Sequence changes in a minibinder designed against a BrnT family toxin

The target was a bacterial toxin of the BrnT family, possibly a single domain of the full protein. The site covered several β-strands, the loops adjoining them and a short stretch of helix, and it presented a mixture of nonpolar and acidic side chains. Everything said here about binding derives from computed structures and their scoring, and nothing was measured.

Target sequence: MLFEWDENKNRINKAKHKVDFVTAATVFDDPHSVSRVENVDYSEERWQTIGYAENTLLLLVVHTYRVDDEMVVRIISARKAVGQERKQYENGSF

Starting binder sequence: DEEERRRRRREERRQQLRKLRRLMRRRLRDFRHDDDPDFRELRSLLREAQEALDRGEDEGNFEEVQVRLIQAAMRFQAAYRRLSRERRRRQ

Predicted starting complex, target first:
Amino acid sequence: MLFEWDENKNRINKAKHKVDFVTAATVFDDPHSVSRVENVDYSEERWQTIGYAENTLLLLVVHTYRVDDEMVVRIISARKAVGQERKQYENGSF
Amino acid sequence: DEEERRRRRREERRQQLRKLRRLMRRRLRDFRHDDDPDFRELRSLLREAQEALDRGEDEGNFEEVQVRLIQAAMRFQAAYRRLSRERRRRQ
């Protein structure tokens, strides 16, 4: 699994949410993370994934994915999960 | 025009599902003797994805199967990356 992002968006996200995308990428090492597609209306397909970054910080990560030779995740934004999102993580589903 | 855009995106999703299925099948070969429940779930979803692709219909459960397969693939790759790190750190 490979990760990519727009570095300007990473900088803005770090300033706004105190989370950089390197940290956000570690959410995808959480085997208990939950994911769902955000848009089903045929616009750009976006995903939400809730999981722990480095076992310490529960995040909501907005991303896309594609498959070339590898699964590639493009990170769009990341922030700390809020109470409802924590419950979704604990329930194992959105 | 709008309908053509929707049809094009559905075809793109089908191609991504084919690629993901192929990638996951290749990676599972390294664990063909493993009875881990997550690997069994991934194998089952790979069969279900192939059945959806063979039908050629987009309506049924195609999007649901795609979502479930991506979720299972993410769990599988998380476990694979963890095991690879532990192997490097071993012993």

The 91-residue binder met the target through its first and third helices. Each mutant was made from the current lead, initially the starting design, and was compared with it. Changes always refer to binder residues.

The V67D mutant, changed in helix 3, was inferior by the score. Valine had packed on target W47, whereas aspartate only grazed that residue and target R36 and V37. A carboxylate is probably a poor partner for the broad nonpolar ring of tryptophan.

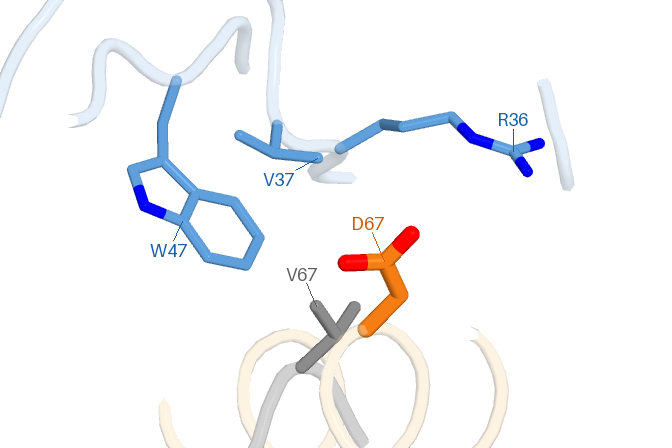
V67D beside target R36, V37 and W47, with the old side chain in gray, the new one in orange and target residues in blue. Here and below, any dashes link polar atoms that lie close in one sampled model; the text counts only contacts that most of the models share.

With L20R in helix 1, computed binding went down sharply. Leucine had rested against target V67, and the mutant could not be placed on the target with confidence. No new contacts could therefore be read, but a long, charged side chain presumably fitted badly on this hydrophobic patch.

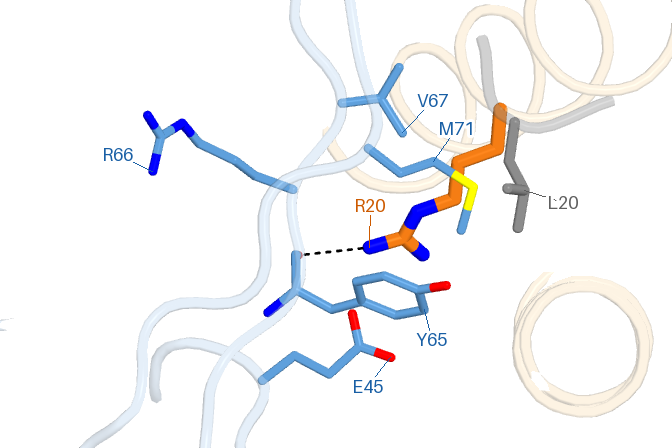
L20R with target Y65, V67 and M71.

Q66E, in helix 3, left the score essentially unchanged. Glutamine had formed a hydrogen bond to target Y65, while glutamate kept no consistent contact. That bond apparently contributed little, and the starting design remained the current lead.

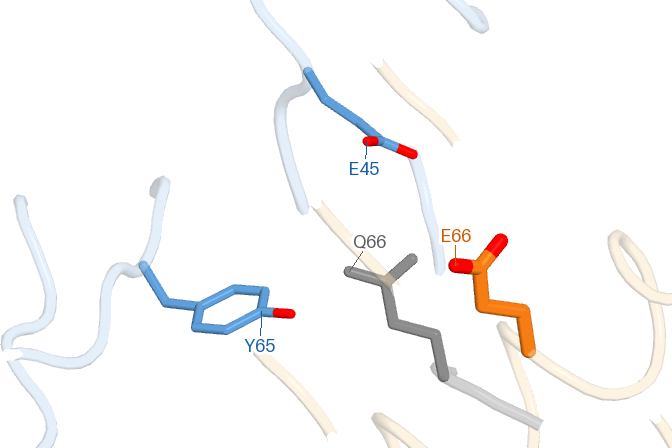
Q66E with target E45 and Y65.

Computed binding went down when K19F was introduced in helix 1. Lysine had packed on target V67, which phenylalanine hardly reached, and binder Q16 lost its contacts with target R66 and the V67 backbone. The rigid ring may have been unable to follow the surface as the flexible lysine chain did.

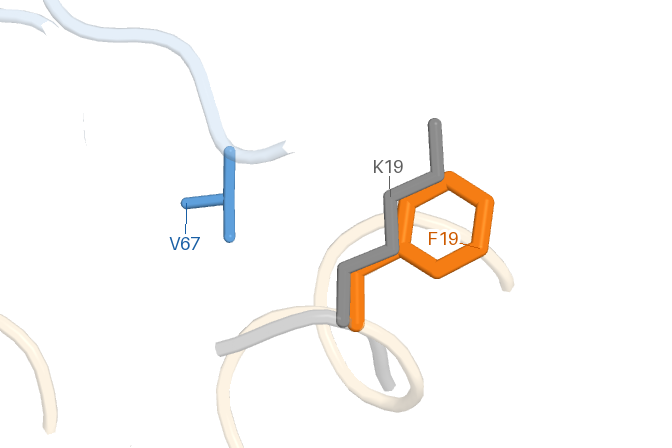
K19F with target V67.

The helix 1 mutant R13K scored level with the current lead and was not retained. The arginine's salt bridge to target E45 gave way to a marginal contact. Keeping a positive charge near this acidic residue may have been enough.

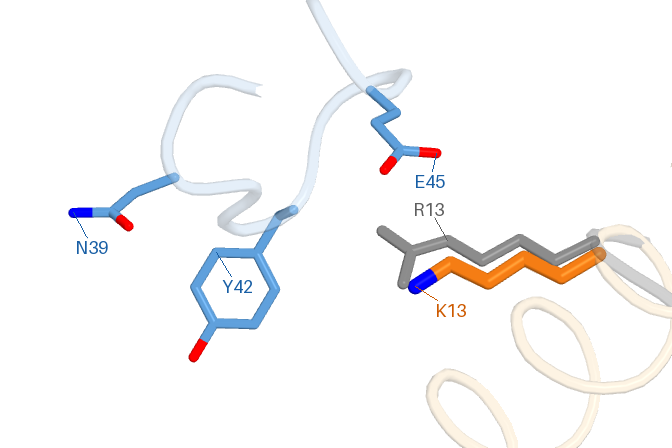
R13K with target N39, Y42 and E45.

R6Q, near the start of helix 1, made no appreciable difference to computed binding and was set aside. Neither side chain contacted the target steadily. The salt bridge from binder R13 to target E45 also disappeared, again without evident cost.

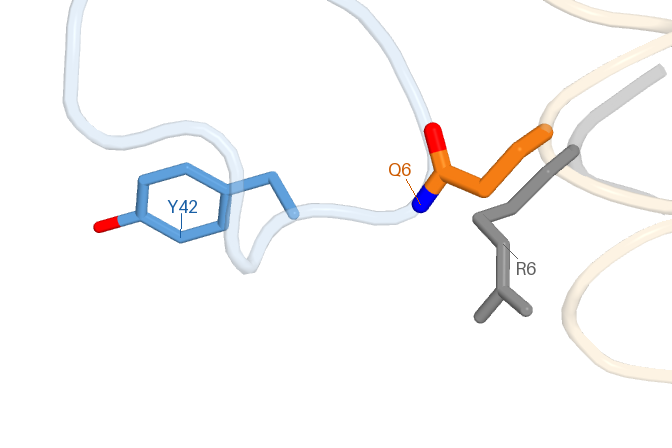
R6Q with target Y42.

A mutant combining Q16R in helix 1 with Q71T in helix 3 was superior by the score and became the current lead. Binder Q16 had packed on target R66 and hydrogen-bonded to the backbone of target V67. Arginine instead formed a salt bridge with target E45 and both packed on and hydrogen-bonded to target Y65. Threonine gave up the glutamine's bond to the backbone of target S35 and only brushed the surface. Elsewhere, binder L20 gained packing on target M71, and binder Q66 lost its bond to target Y65. Arginine is well suited to an acid flanked by an aromatic ring, but the gain could not be assigned to either change alone.

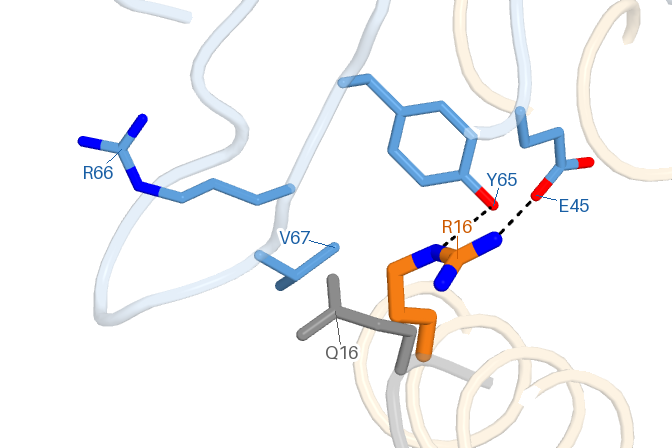
Q16R with target E45, Y65, R66 and V67.

For I70E in helix 3, computed binding went down. Glutamate still lay against target W47 and Y65, as isoleucine had, and even hydrogen-bonded to the tyrosine. However, it brought a negative charge close to target E45, and binder Q66 and V67 lost their packing on target W47. Repulsion and the cost of burying a charge probably outweighed the new bond.

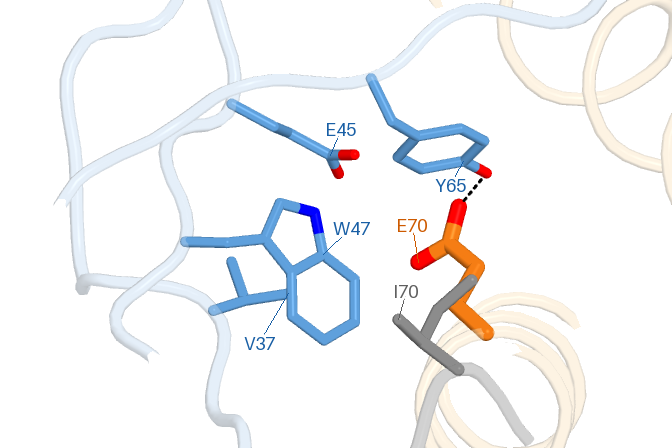
I70E with target E45, W47 and Y65.

L23Y and R27Y, made together in helix 1, gave a mutant that was inferior by the score. Binder L23 had packed on target E70; tyrosine also reached target V67 and M71 and hydrogen-bonded to the backbone of target M1. Binder Y27 made only glancing contacts in place of the arginine's salt bridge to target E70, and binder M74 lost touch with target M71. The missing ion pair was a plausible cause, although the two changes were not separated.

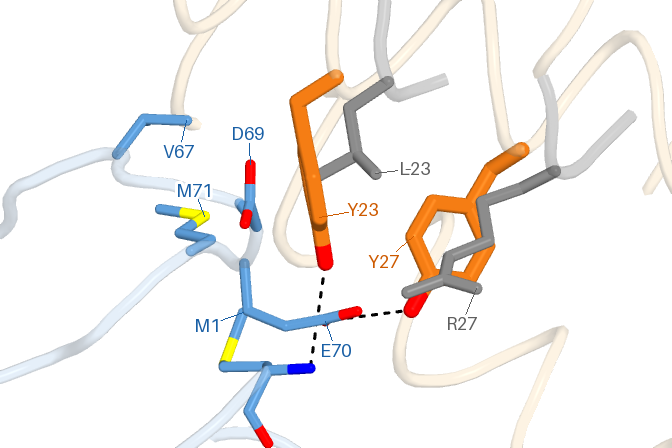
L23Y and R27Y with target M1, V67, E70 and M71.

R6K lowered computed binding. Where arginine had no steady partner, lysine packed on target Y42 and hydrogen-bonded to it. These added contacts did not account for the decline.

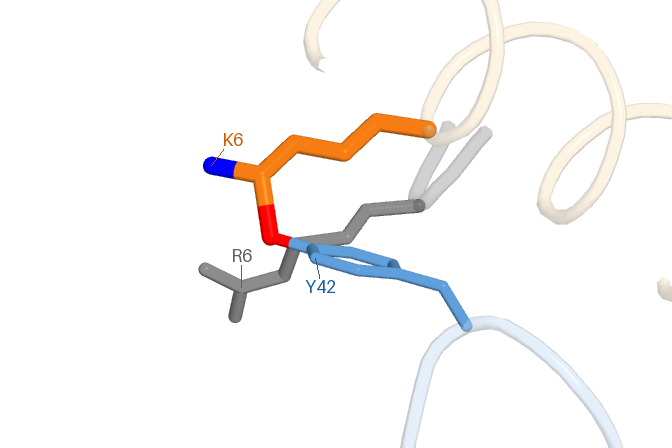
R6K with target Y42.

The V67I mutant proved inferior by the score. Valine in the current lead packed on target R36 and W47, and isoleucine retained only the tryptophan. The extra carbon may have spoiled a close fit, suggesting that size mattered here as well as hydrophobicity.

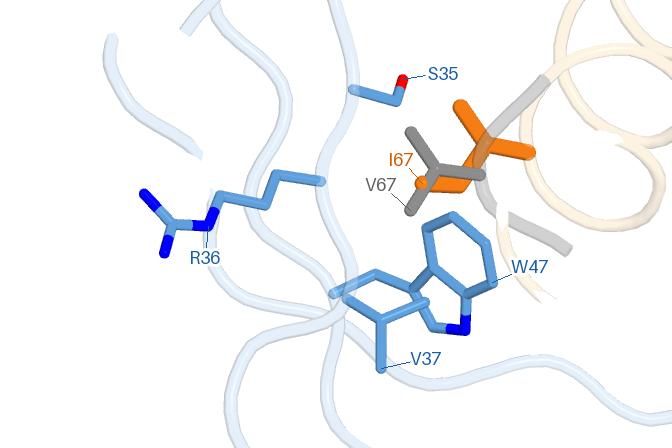
V67I with target R36, V37 and W47.

When R16M was paired with K19A, computed binding went down. Methionine packed on target Y65 and V67 but could not reproduce the arginine's salt bridge to target E45 or its hydrogen bond to target Y65. Alanine scarcely touched target V67, on which lysine had packed. Either loss, or both, could have been responsible.

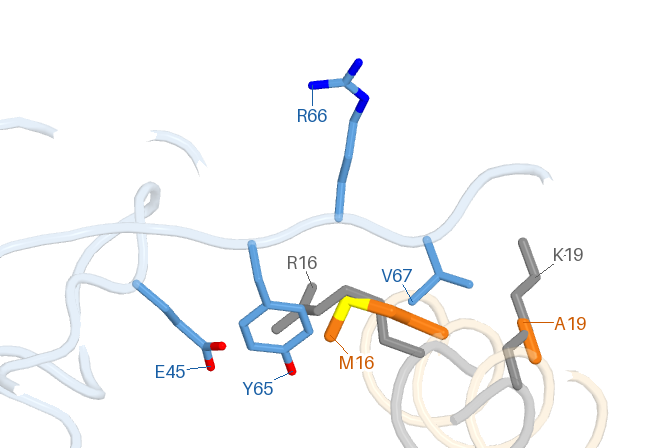
R16M and K19A with target E45, Y65 and V67.

I70V raised computed binding and was carried forward. Valine packed on target W47 and Y65 just as isoleucine had, so the contacts alone offered no explanation. A smaller side chain that was still nonpolar may have sat more easily against the two rings.

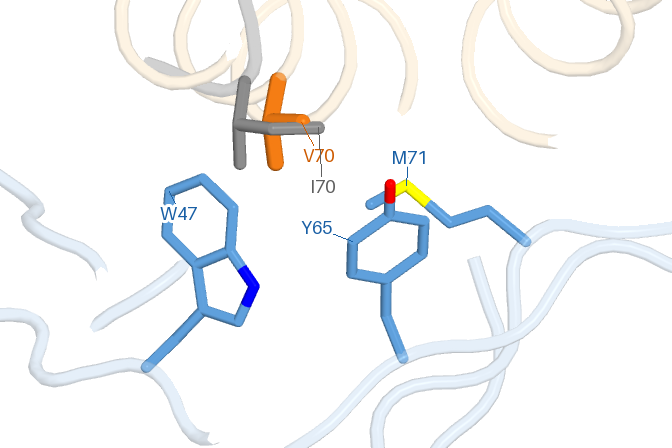
I70V with target W47, Y65 and M71.

The mutant carrying S44R in helix 2 and M74F in helix 3 was inferior by the score. Binder position 44 had no steady target contact before or after. Binder M74 had packed on target F28 and M71, and phenylalanine added target M1, S35, H63 and V73. The ring may have crowded a pocket that accommodated flexible methionine, though an effect of S44R could not be excluded.

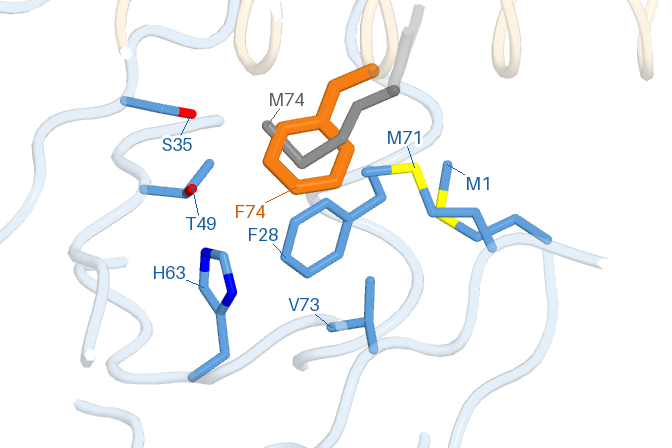
M74F with target M1, F28, S35, H63, M71 and V73.

V67D was made again, now in the current lead, and computed binding went down steeply. Aspartate packed on target R36 and hydrogen-bonded to the backbone of target V37, but the valine's contact with target W47 was gone. Binder R75 also lost its bond to the backbone of target P31. As before, a charged group seemed unable to substitute for nonpolar packing on the tryptophan.

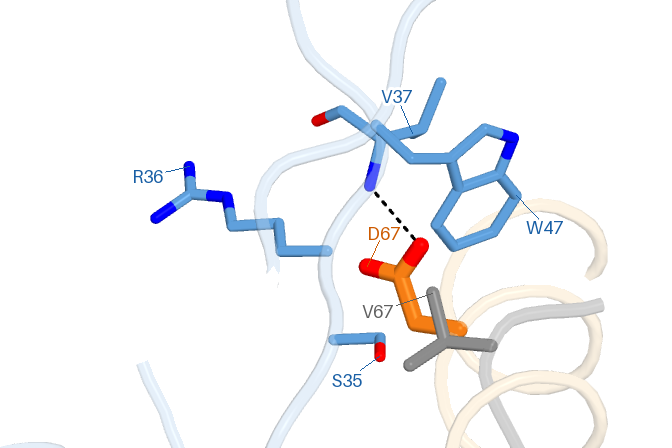
V67D with target R36, V37 and W47.

By the score, R13Y was greatly inferior. Tyrosine packed on target E45 in place of the salt bridge, and new contacts elsewhere did not compensate. Since lysine had been tolerated, a flexible, positive side chain may have mattered more than the particular bridge.

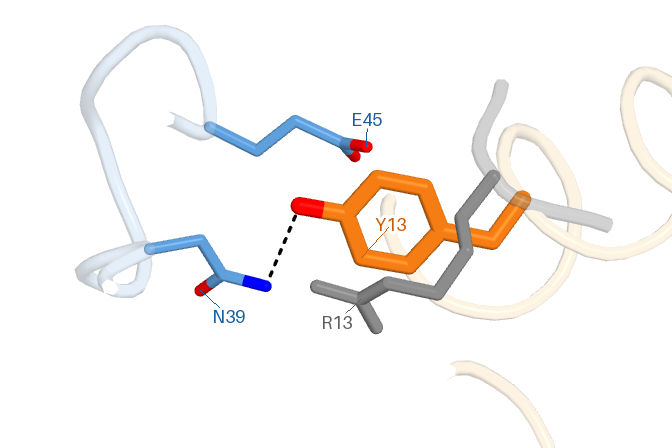
R13Y with target N39 and E45.

Computed binding went up with R5E, at the start of helix 1, and this mutant became the current lead. Arginine had made no steady contact, and glutamate lay near the like charge of target E44, which would not itself be expected to help. Elsewhere, binder R8 gained a salt bridge to target E44 and binder R16 gained packing on target E45, although binder E12 also came near target E44. The benefit was probably indirect, perhaps through a shift in how the arginine-rich helix sat against this acidic loop.

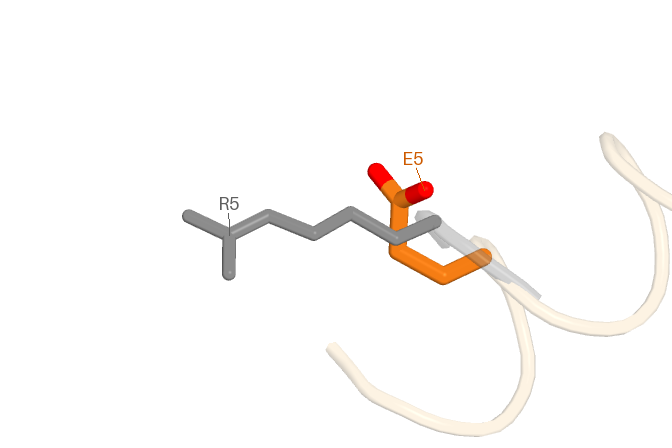
R5E, with the old binder laid onto the new pose and no target residue near enough to be drawn.

D36S, in a binder loop, gave about the same score and was not kept. Neither residue had a steady target contact. Binder R6 gained a salt bridge to target D41 while binder R8 lost its bridge to target E44, an exchange that apparently had little net effect.

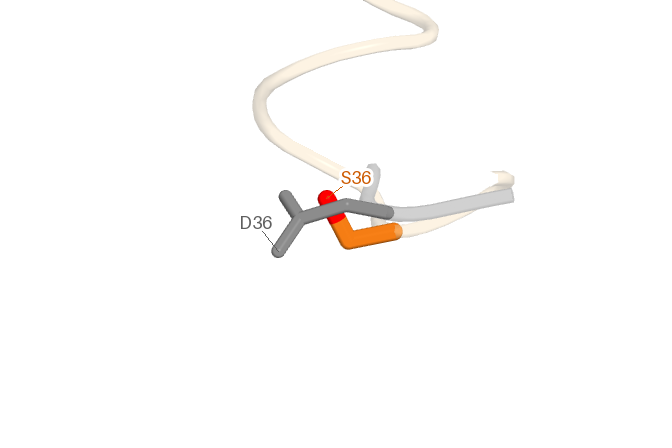
D36S, with no target residue near enough to be drawn.

The best design overall carried R5E, Q16R, I70V and Q71T. It was far superior to the starting design by the score, and its interface was predicted with confidence.

Final binder sequence: DEEEERRRRREERRQRLRKLRRLMRRRLRDFRHDDDPDFRELRSLLREAQEALDRGEDEGNFEEVQVRLVTAAMRFQAAYRRLSRERRRRQ

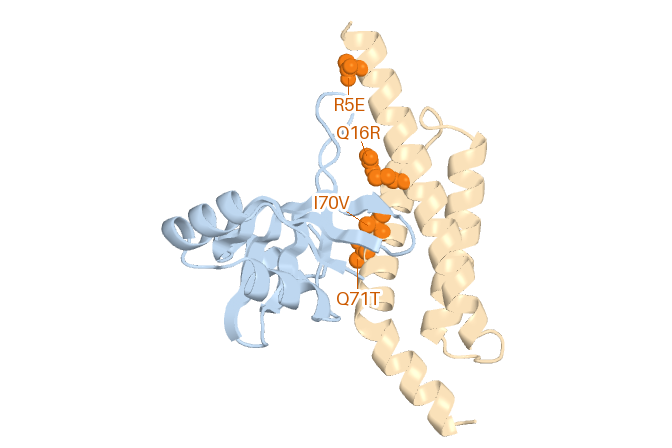
The final complex, with the target in pale blue, the binder in pale orange and side chains differing from the start as orange spheres.

Overall, the predictions favored a closely fitted nonpolar center bordered by positive charge. On binder helix 3, valine was preferred at positions 67 and 70, against target W47 and its neighbors V37 and Y65, with methionine retained at 74 beside target F28 and M71. On helix 1, binder L20 covered target Y65, V67 and M71, supported by binder K19 and L23. The acidic border was best served by a basic residue at binder position 13 and, on the evidence of paired changes, by arginine at 16 for target E45 and at 27 for target E70. Binder R8, R9 and R10 engaged the target loop from V40 to E44, while glutamate was favored over arginine at binder position 5.

The predictions argued against charge at binder positions 20, 67 and 70, isoleucine at 67, lysine at 6, and aromatic rings at 13 and 19. Rings at 23, 27 and 74 appeared only in inferior double mutants, so the case against them was less certain. Additional contacts alone were not a reliable sign of stronger computed binding.